Mutating a nanobody against a TfoX domain protein

The target was a TfoX domain protein from Hyphomicrobiales.

Target sequence: MAVSPQFRPHVVDLLMPLGPIDTKRMFGGLSVRCAGRHFAVVIDDTLYLTSDEALRAELMARGGSVFTYAKRDRIVEAPRLVSVVEDLLEDPEALLPFARRSLEFATSGPGAVRPRSPRASA

Starting nanobody, numbered sequentially rather than by an antibody scheme: EVQLVESGGGLVQPGGSLTLSCAASGSTDIIDIMAWYRQAPGKKRELVAGIDDDGKTDYMDSVKGRFTISRDNAKNSVYLQMNSLRAEDTAVYYCAAGSYEDAFRQYWGQGTLVTVSS

The two are predicted to dock like this:
């Protein structure tokens, strides 16, 4: 399993119109953040956007898939994470409205009772 | 909601060993990933080691062969065995837990200080 050296910079460049984009290594992949706020992940050179029900349906209509993982010998879906197909990764005008909705959903909606991640110190 | 409590930090001489522990409580059924991060003074927080529900592990390069992460799912706990400690390992170590259904959003402990100094 190789991490493509060009994929991370491509994602950062593509998403920069949203604001200050950075990535952080986490177990399993990269956290994609805007102004320090996690909203997307890269797993095996696939970008997944945090998605509400409407965004999920639209990304899936474009060929995206819900993230799945194994848990206790079952395959479980994580419907809040939907992949961005290569056609969208090559079309910033089409992708950026979806990515902006993802950022707004990830930073303003769910998790009111969840603890906030500590910020990285300067 | 998930709470994480770290323990086991302290002062140790170079070449020494230390075991960090982290116990999770609360809504632990949603935890898929447990990990240790560290932050040295003036540095950014970085992933040290991680482990998933199936026991698959990953380590940063500089700790491979010296550190071992392990997990006890029955106790909802994760451990970091640190051997052959070096001054560069001095940092606050943070336990983290991740949930796939929360889009990999992470929960954090308070941190425990490890100082490697003669």
């Amino acid at each position: 399993m190789a991490v493509s050296p060009q994929f991370r910079p491509h994602v950062v460049d593509l998403l920069m119109p949203l604001g200050p984009i950075d990535t952080k290594r986490m177990f399993g992949g990269l956290s994609v953040r805007c102004a320090g706020r996690h909203f997307a992940v890269v797993i095996d050179d696939t970008l997944y956007l945090t998605s509400d029900e409407a965004l999920r349906a639209e990304l899936m209509a474009r060929g995206g898939s819900v993230f799945t993982y194994a848990k206790r010998d079952r395959i479980v879906e994580a419907p809040r994470l939907v992949s961005v197909v290569e056609d969208l990764l090559e079309d910033p005008e089409a992708l950026l409205p979806f990515a902006r909705r993802s950022l707004e959903f990830a930073t303003s909606g769910p998790g009111a009772v969840r603890p906030r991640s500590p910020r990285a110190s300067a | 909601e998930v709470q994480l409590v770290e323990s086991g930090g302290g002062l140790v001489q170079p070449g020494g060993s230390l075991t960090l522990s982290c116990a999770a409580s609360g809504s632990t059924d949603i935890i898929d990933i447990m990990a240790w991060y560290r932050q040295a003074p003036g540095k950014k927080r970085e992933l040290v080691a991680g482990i998933d529900d199936d026991g698959k592990t990953d380590y940063m390069d500089s700790v491979k062969g010296r550190f071992t992460i392990s997990r006890d799912n029955a106790k909802n706990s994760v451990y970091l065995q640190m051997n052959s400690l070096r001054a560069e390992d001095t940092a606050v170590y943070y336990c983290a837990a991740g949930s796939y259904e929360d889009a990999f959003r992470q929960y954090w402990g308070q941190g425990t200080l490890v100082t490697v100094s003669s």

All structures and effects on binding were computed, not measured.

1. The first mutant carried I30L in CDR1. Of the starting design and this mutant, neither was predicted to be the better binder. Neither isoleucine nor leucine made a lasting contact with the target, so the swap probably had little to act on. The starting sequence remained the working design.

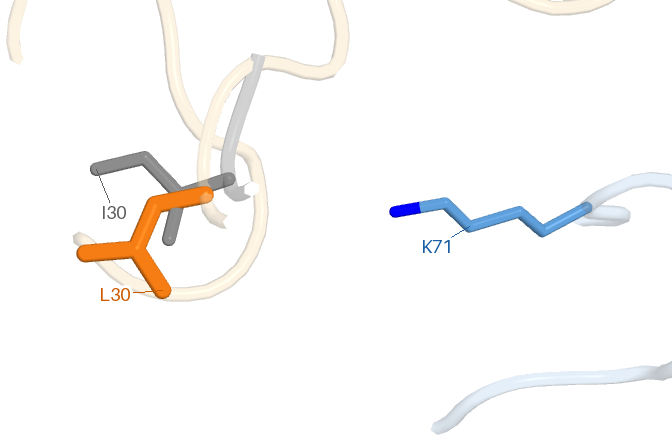
I30L near target K71, with the old side chain in gray, the new one in orange and the target in blue. The close-ups each come from a single predicted structure, whose polar contacts are dashed; the discussion ignores those that don't recur across predictions.

2. Introduced together, K56N in CDR2 and A103H in CDR3 were a large setback for predicted binding. Position 56 only grazed target F27 in either form. A103 had rested against target T50 and L81, its backbone hydrogen-bonded to target H38. Histidine reached target R80 and G111 but gave up H38 and L81, suggesting that its ring could not fit where the methyl group had.

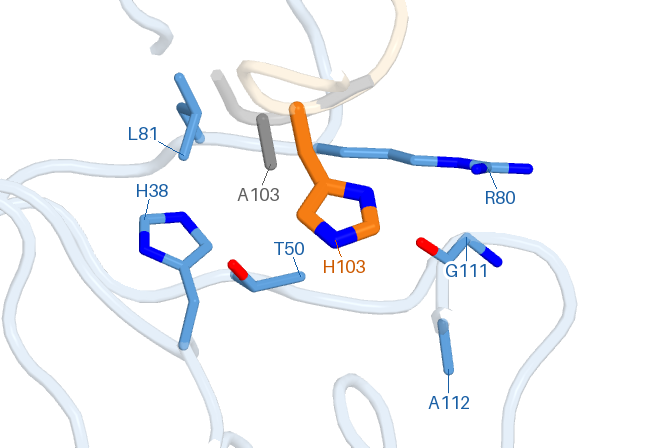
A103H among target H38, T50, R80, L81 and G111.

3. Against the working design, the K56F/F104Q mutant lost on predicted affinity. F104 in CDR3 had occupied a hydrophobic patch formed by target M26, V41, I43, F67 and L81, whereas glutamine lay against target H38, and the nanobody shifted. F56 gained packing with target F27, but that apparently could not offset the loss of so much nonpolar contact.

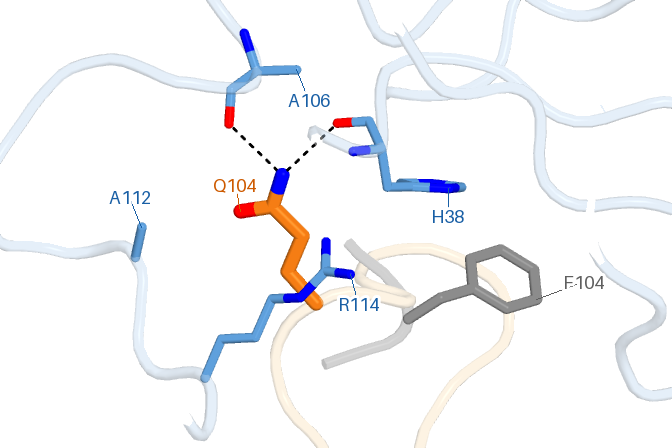
F104Q with target H38, A106, A112 and R114, the old binder superimposed on the new pose.

4. Given D32T in CDR1 and R105Q and Q106W in CDR3, the mutant was expected to fall short of the working design in binding. T32, Q105 and W106 met target Y69, V113 and F27, respectively, but the salt bridge from D32 to target K71 was gone. Losing that charge pair may have been costly, although the mutations were not tested separately.

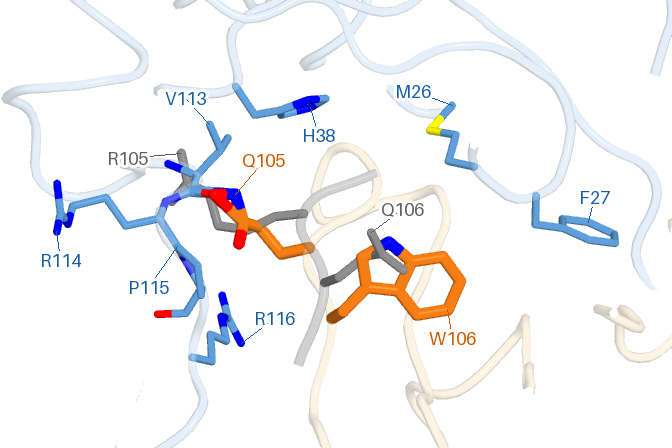
R105Q and Q106W beside target M26, F27, H38 and V113.

5. The computed verdict on G50K in CDR2 with Y100L and R105T in CDR3 was greatly reduced binding. Y100 had lain against the rings of target F67 and Y69, while G50 had just brushed target F27. The mutant could not be placed reliably on the target, so crowding at position 50 and lost aromatic packing were only possible explanations.

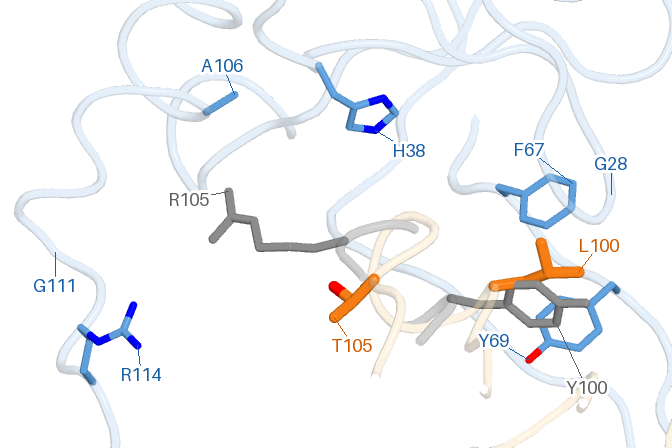
Y100L and R105T with target H38, F67, Y69 and G111.

6. For the modelled complex, D58E in CDR2 with Q106E was a roughly affinity-neutral change. The longer acid at position 58 preserved both the salt bridge to target R25 and the packing with target F27. E106 formed a new salt bridge to target R119 without evident benefit, perhaps because charged groups must shed water to pair. Neither mutation was kept.

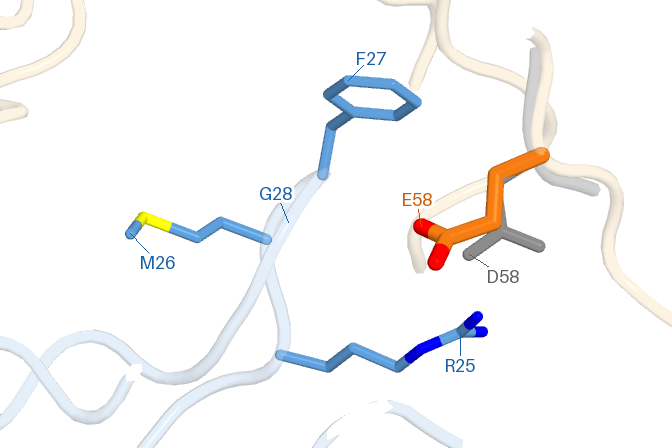
D58E beside target R25, M26, F27 and G28.

7. Of the working design and the F104M/Q106V mutant, the better predicted binder was the working design. Methionine retained only target M26 from the patch that F104 had covered, and valine, like Q106, scarcely reached that same residue. A flexible chain was probably a poor substitute for the broad ring in this patch, despite being hydrophobic.

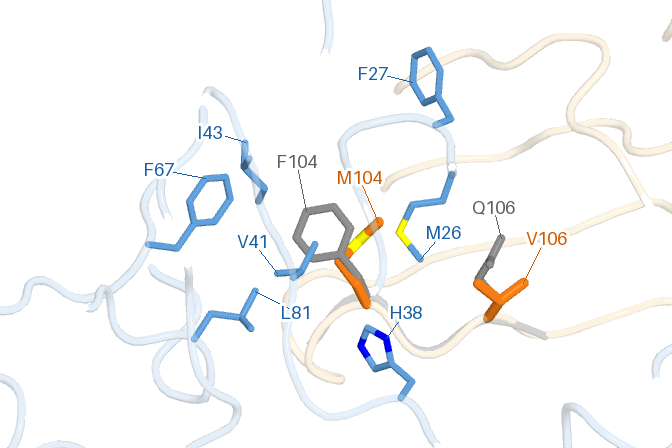
F104M and Q106V with target M26, V41, I43, F67 and L81.

8. Introduced into the working design, D58E with Q106F was an improvement for predicted binding. F106 packed against target M26, and the nanobody's framework Y37 gained a hydrogen bond to the backbone of target F27. E58 stayed against that target ring but had no salt bridge to target R25. Since mutant 6 differed only in having glutamate at 106, the comparison pointed to phenylalanine, a good partner for methionine. Both mutations were carried forward.

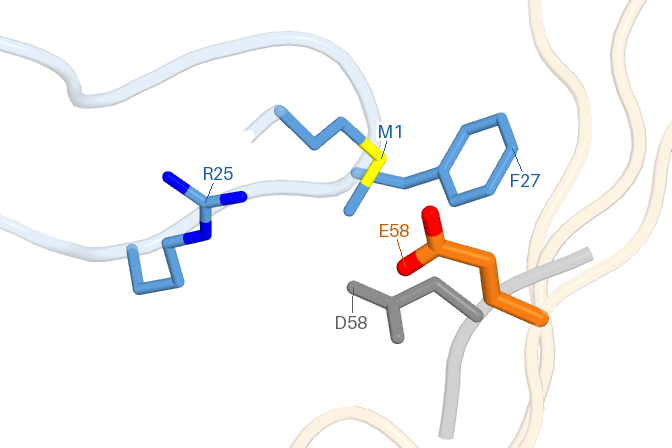
D58E with target M1, R25 and F27.

9. Against the new working design, the mutant with D32E in CDR1 and G50F and D54E in CDR2 lost heavily on predicted affinity. D32 had engaged target Y69 and K71, and D54 the backbone of target R72. No trustworthy arrangement emerged to show what became of those contacts. As in mutant 5, a large residue had replaced G50, hinting at a shortage of room there.

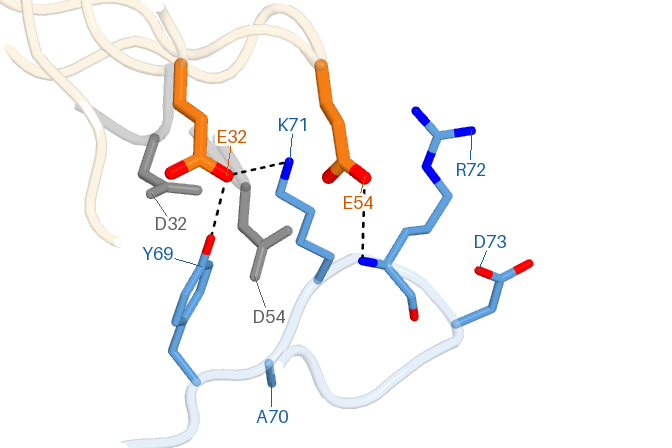
D32E and D54E near target Y69, K71 and R72.

10. Given E101Q in CDR3, the mutant was expected to surpass the working design in binding. Glutamate had only skimmed target Y69, A78 and R80, whereas glutamine hydrogen-bonded to target Y69 and the backbone of target E77. An amide can donate hydrogen bonds that a carboxylate cannot, which plausibly explained the gain from a residue of nearly the same shape. E101Q joined the working design.

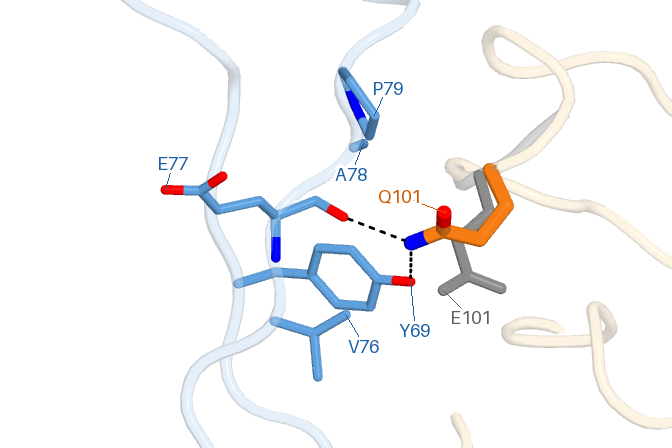
E101Q among target Y69, V76, E77 and A78.

11. The verdict on R105Y alone was reduced binding in the prediction. Arginine had hydrogen-bonded to the backbone of target A106 and G111, while tyrosine lay against target V113 and R114 instead. The nanobody's D32 and Y37 also lost hydrogen bonds. Arginine's long reach and its ability to donate to backbone carbonyls seemed to suit this site, and it was retained.

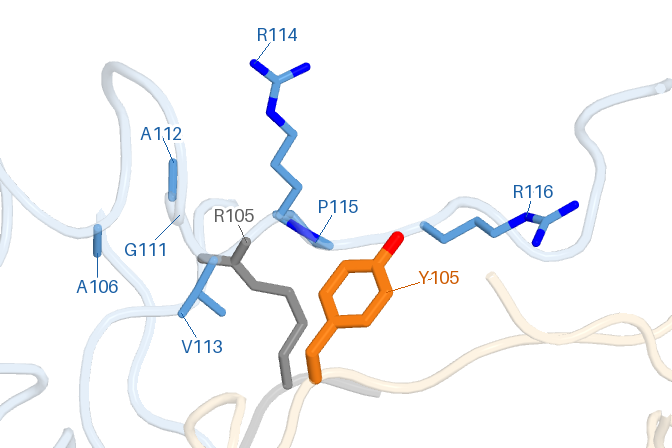
R105Y with target A106, G111, V113 and R114.

12. For the nanobody on its target, D53S in CDR2 was predicted to be about affinity-neutral. Serine stayed against target K71 but lacked aspartate's packing and salt bridge with target R72. That charge pair apparently contributed little overall, and the working design kept D53.

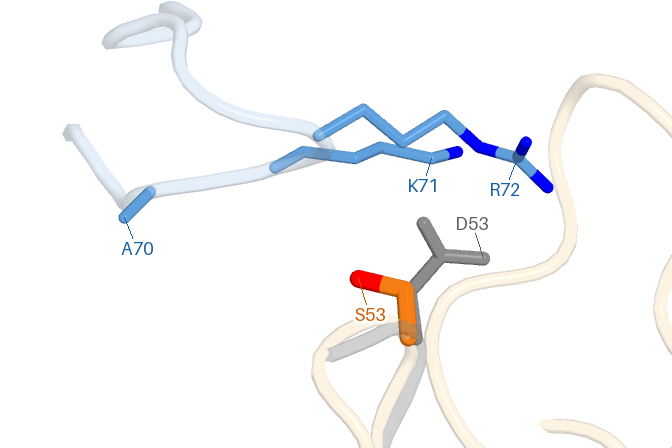
D53S beside target A70, K71 and R72.

13. Of the working design and a mutant with D102P and F104W in CDR3, the better binder was predicted to be the working design, by far. Proline exchanged a salt bridge to target R80 for packing and a backbone hydrogen bond, and tryptophan remained near target M26 and V41. However, the nanobody's Q101 and A103 lost their hydrogen bonds to target E77 and H38, respectively. A stiffer backbone, a larger ring or both may have distorted the loop.

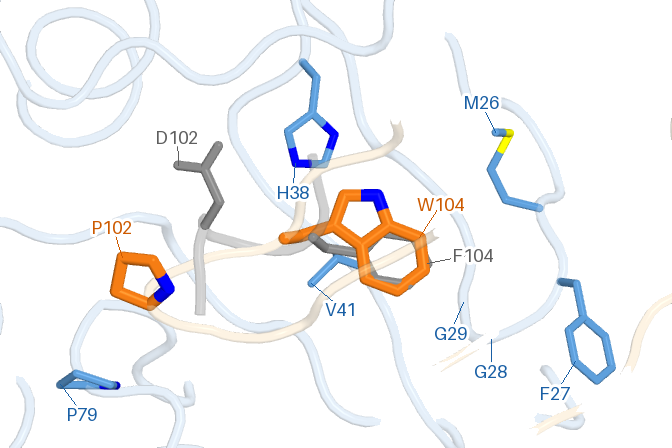
F104W and D102P with target M26, G29, H38, V41 and P79.

14. Introduced together into CDR3, G98F, D102E and F104I were an improvement for computed binding. The nanobody shifted, and F98 reached target M26, where glycine had made no stable contact. I104 left target M26 and V41 for a site lined by target T50, F105, A106, G109 and P110. E102 held target R80 through a backbone hydrogen bond instead of a salt bridge. F98 may have covered the methionine while isoleucine found a better seat, but this mutant could not apportion the credit. All three mutations were carried forward.

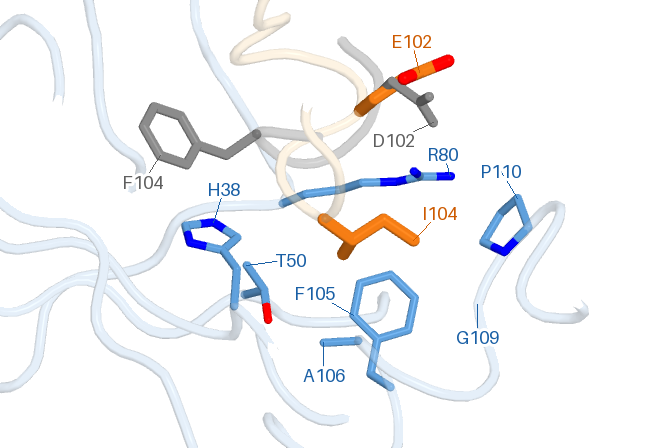
F104I and D102E with target T50, R80, F105, A106 and P110, the old binder superimposed on the new pose.

15. Against this working design, the mutant combining I51V in CDR2 with Y100T and I104Y lost by a wide margin on predicted affinity. Position 51 remained marginal to the interface. T100 hydrogen-bonded to target Y69 but lacked tyrosine's reach to target F67 and L81, and neighbouring Q101 lost its hydrogen bonds. Y104 moved to the earlier patch around target V41 and I43. Either CDR3 mutation could have been responsible.

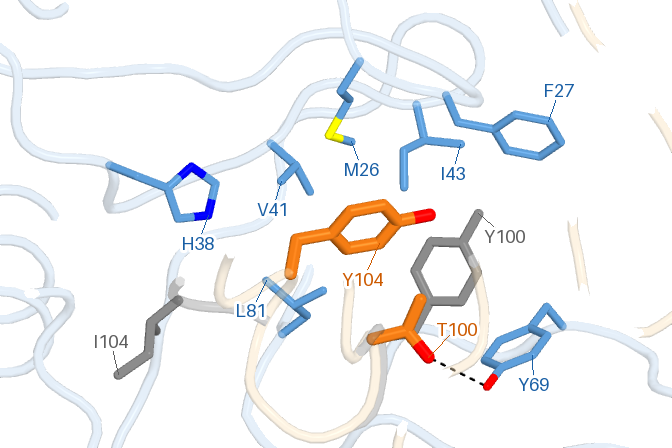
I104Y and Y100T with target M26, V41, I43, Y69 and L81, the old binder superimposed on the new pose.

16. Given the reversion I104F alone, the mutant was expected to fall far short of the working design in binding. The ring returned to target M26, H38, V41, I43 and L81, the nanobody shifted, and its F98 lost contact with target M26. This isolated the value of isoleucine in this background. An aromatic residue at 104 seemed to compete with F98 for the same methionine, so a once useful side chain could become a liability after its neighbours changed.

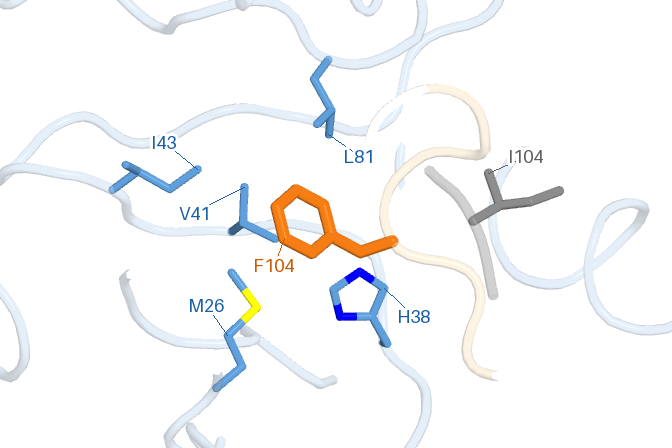
I104F with target M26, H38, V41, I43 and L81, the old binder superimposed on the new pose.

17. The predicted verdict on T57I in CDR2 was essentially unchanged binding. Both residues made only glancing contact with target F27, so the added hydrophobic surface probably went unburied. The working design kept T57.

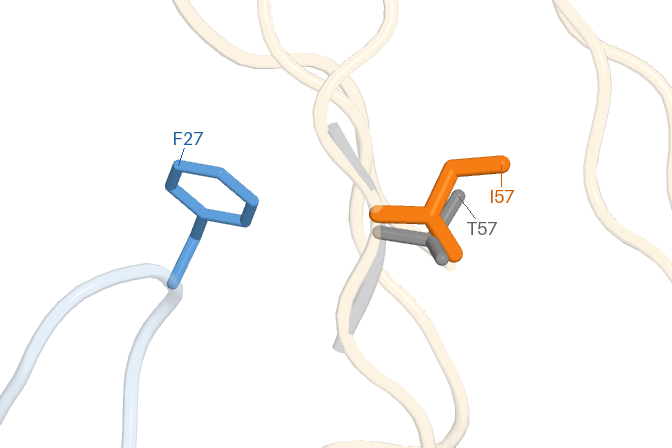
T57I near target F27.

18. For the modelled complex, F98I with R105Y and F106A was a strongly affinity-reducing change. Both phenylalanines had pressed against target M26, and neither smaller replacement kept a consistent contact. Y105 left target G111 for target P115 and R116. R105Y had already been unfavourable alone, and removing the two rings probably added to the cost.

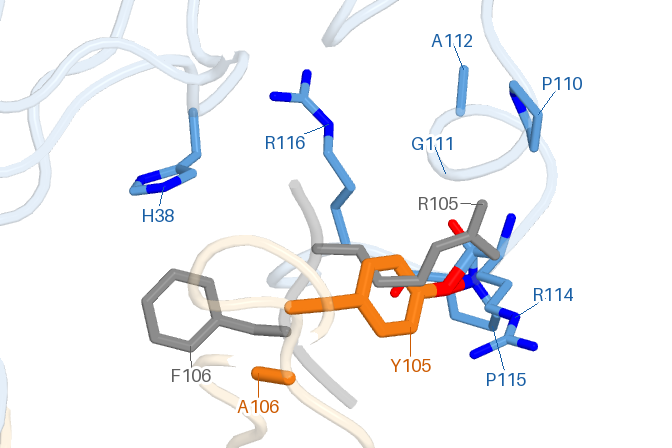
R105Y and F106A with target H38, G111, P115 and R116.

19. Of the working design and the R105Y/F106E mutant, the working design was much the better predicted binder. Tyrosine again lacked the hydrogen bond to target G111. E106 made a backbone hydrogen bond to target S117 but abandoned the ring's packing with target M26, S31 and H38. The nanobody's F98 and I104 also lost contacts, suggesting that these CDR3 residues supported one another.

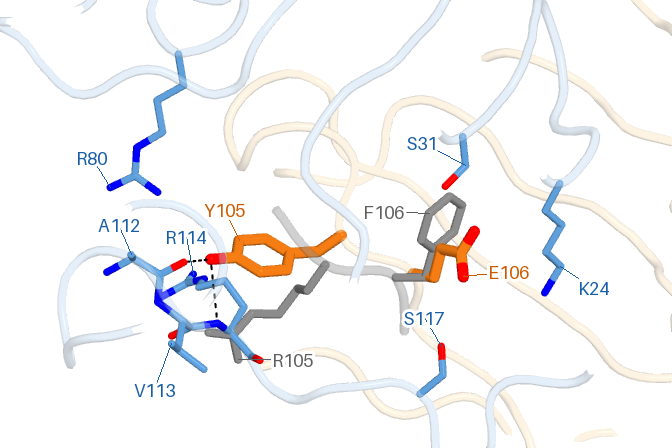
R105Y and F106E with target S31, V113, R114 and S117.

The best design overall was mutant 14, which carried D58E, G98F, E101Q, D102E, F104I and Q106F. It was predicted to bind far better than the starting nanobody, and its interface was modelled with confidence.

Final sequence: EVQLVESGGGLVQPGGSLTLSCAASGSTDIIDIMAWYRQAPGKKRELVAGIDDDGKTEYMDSVKGRFTISRDNAKNSVYLQMNSLRAEDTAVYYCAAFSYQEAIRFYWGQGTLVTVSS

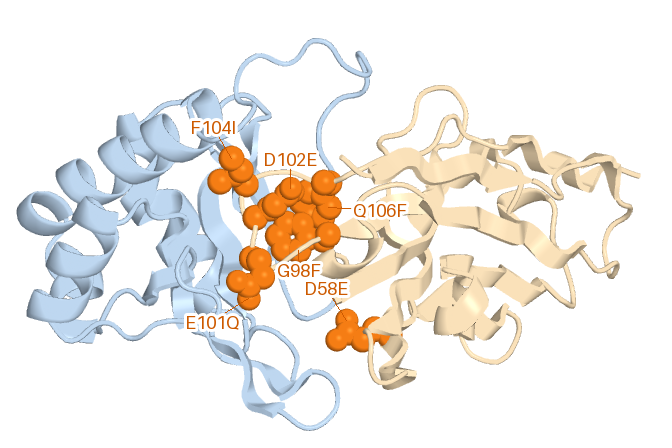
The whole final complex, with the target in pale blue, the nanobody in pale orange and the side chains that differ from the start as orange spheres.

The predictions favoured a binder whose CDR3 covered the target's nonpolar surfaces and hydrogen-bonded to its nearby loops. That meant phenylalanines at 98 and 106 around target M26, tyrosine at 100 against target F67, Y69 and L81, and, in that setting, isoleucine at 104 between target T50 and P110. Among polar residues, they favoured glutamine at 101 and arginine at 105, both able to donate hydrogen bonds to the target backbone. The evidence was most direct at positions 101, 104, 105 and 106. Outside CDR3, the nanobody's D32 paired with target K71, and its I33, D52, K56 and E58 gathered around target F27.

The clearest things to avoid were tyrosine at 105 and phenylalanine at 104 once F98 and E102 were present. Large residues at 50 or 103 and smaller ones at 98, 100 or 106 also accompanied weaker predicted binding, though only in combination with other mutations. Hydrophobic swaps at 30 and 57 made little difference, as did gaining a salt bridge at 106 or losing one at 53. On this target, the predictions rewarded well-fitted packing and well-placed hydrogen bonds more than additional charge pairs.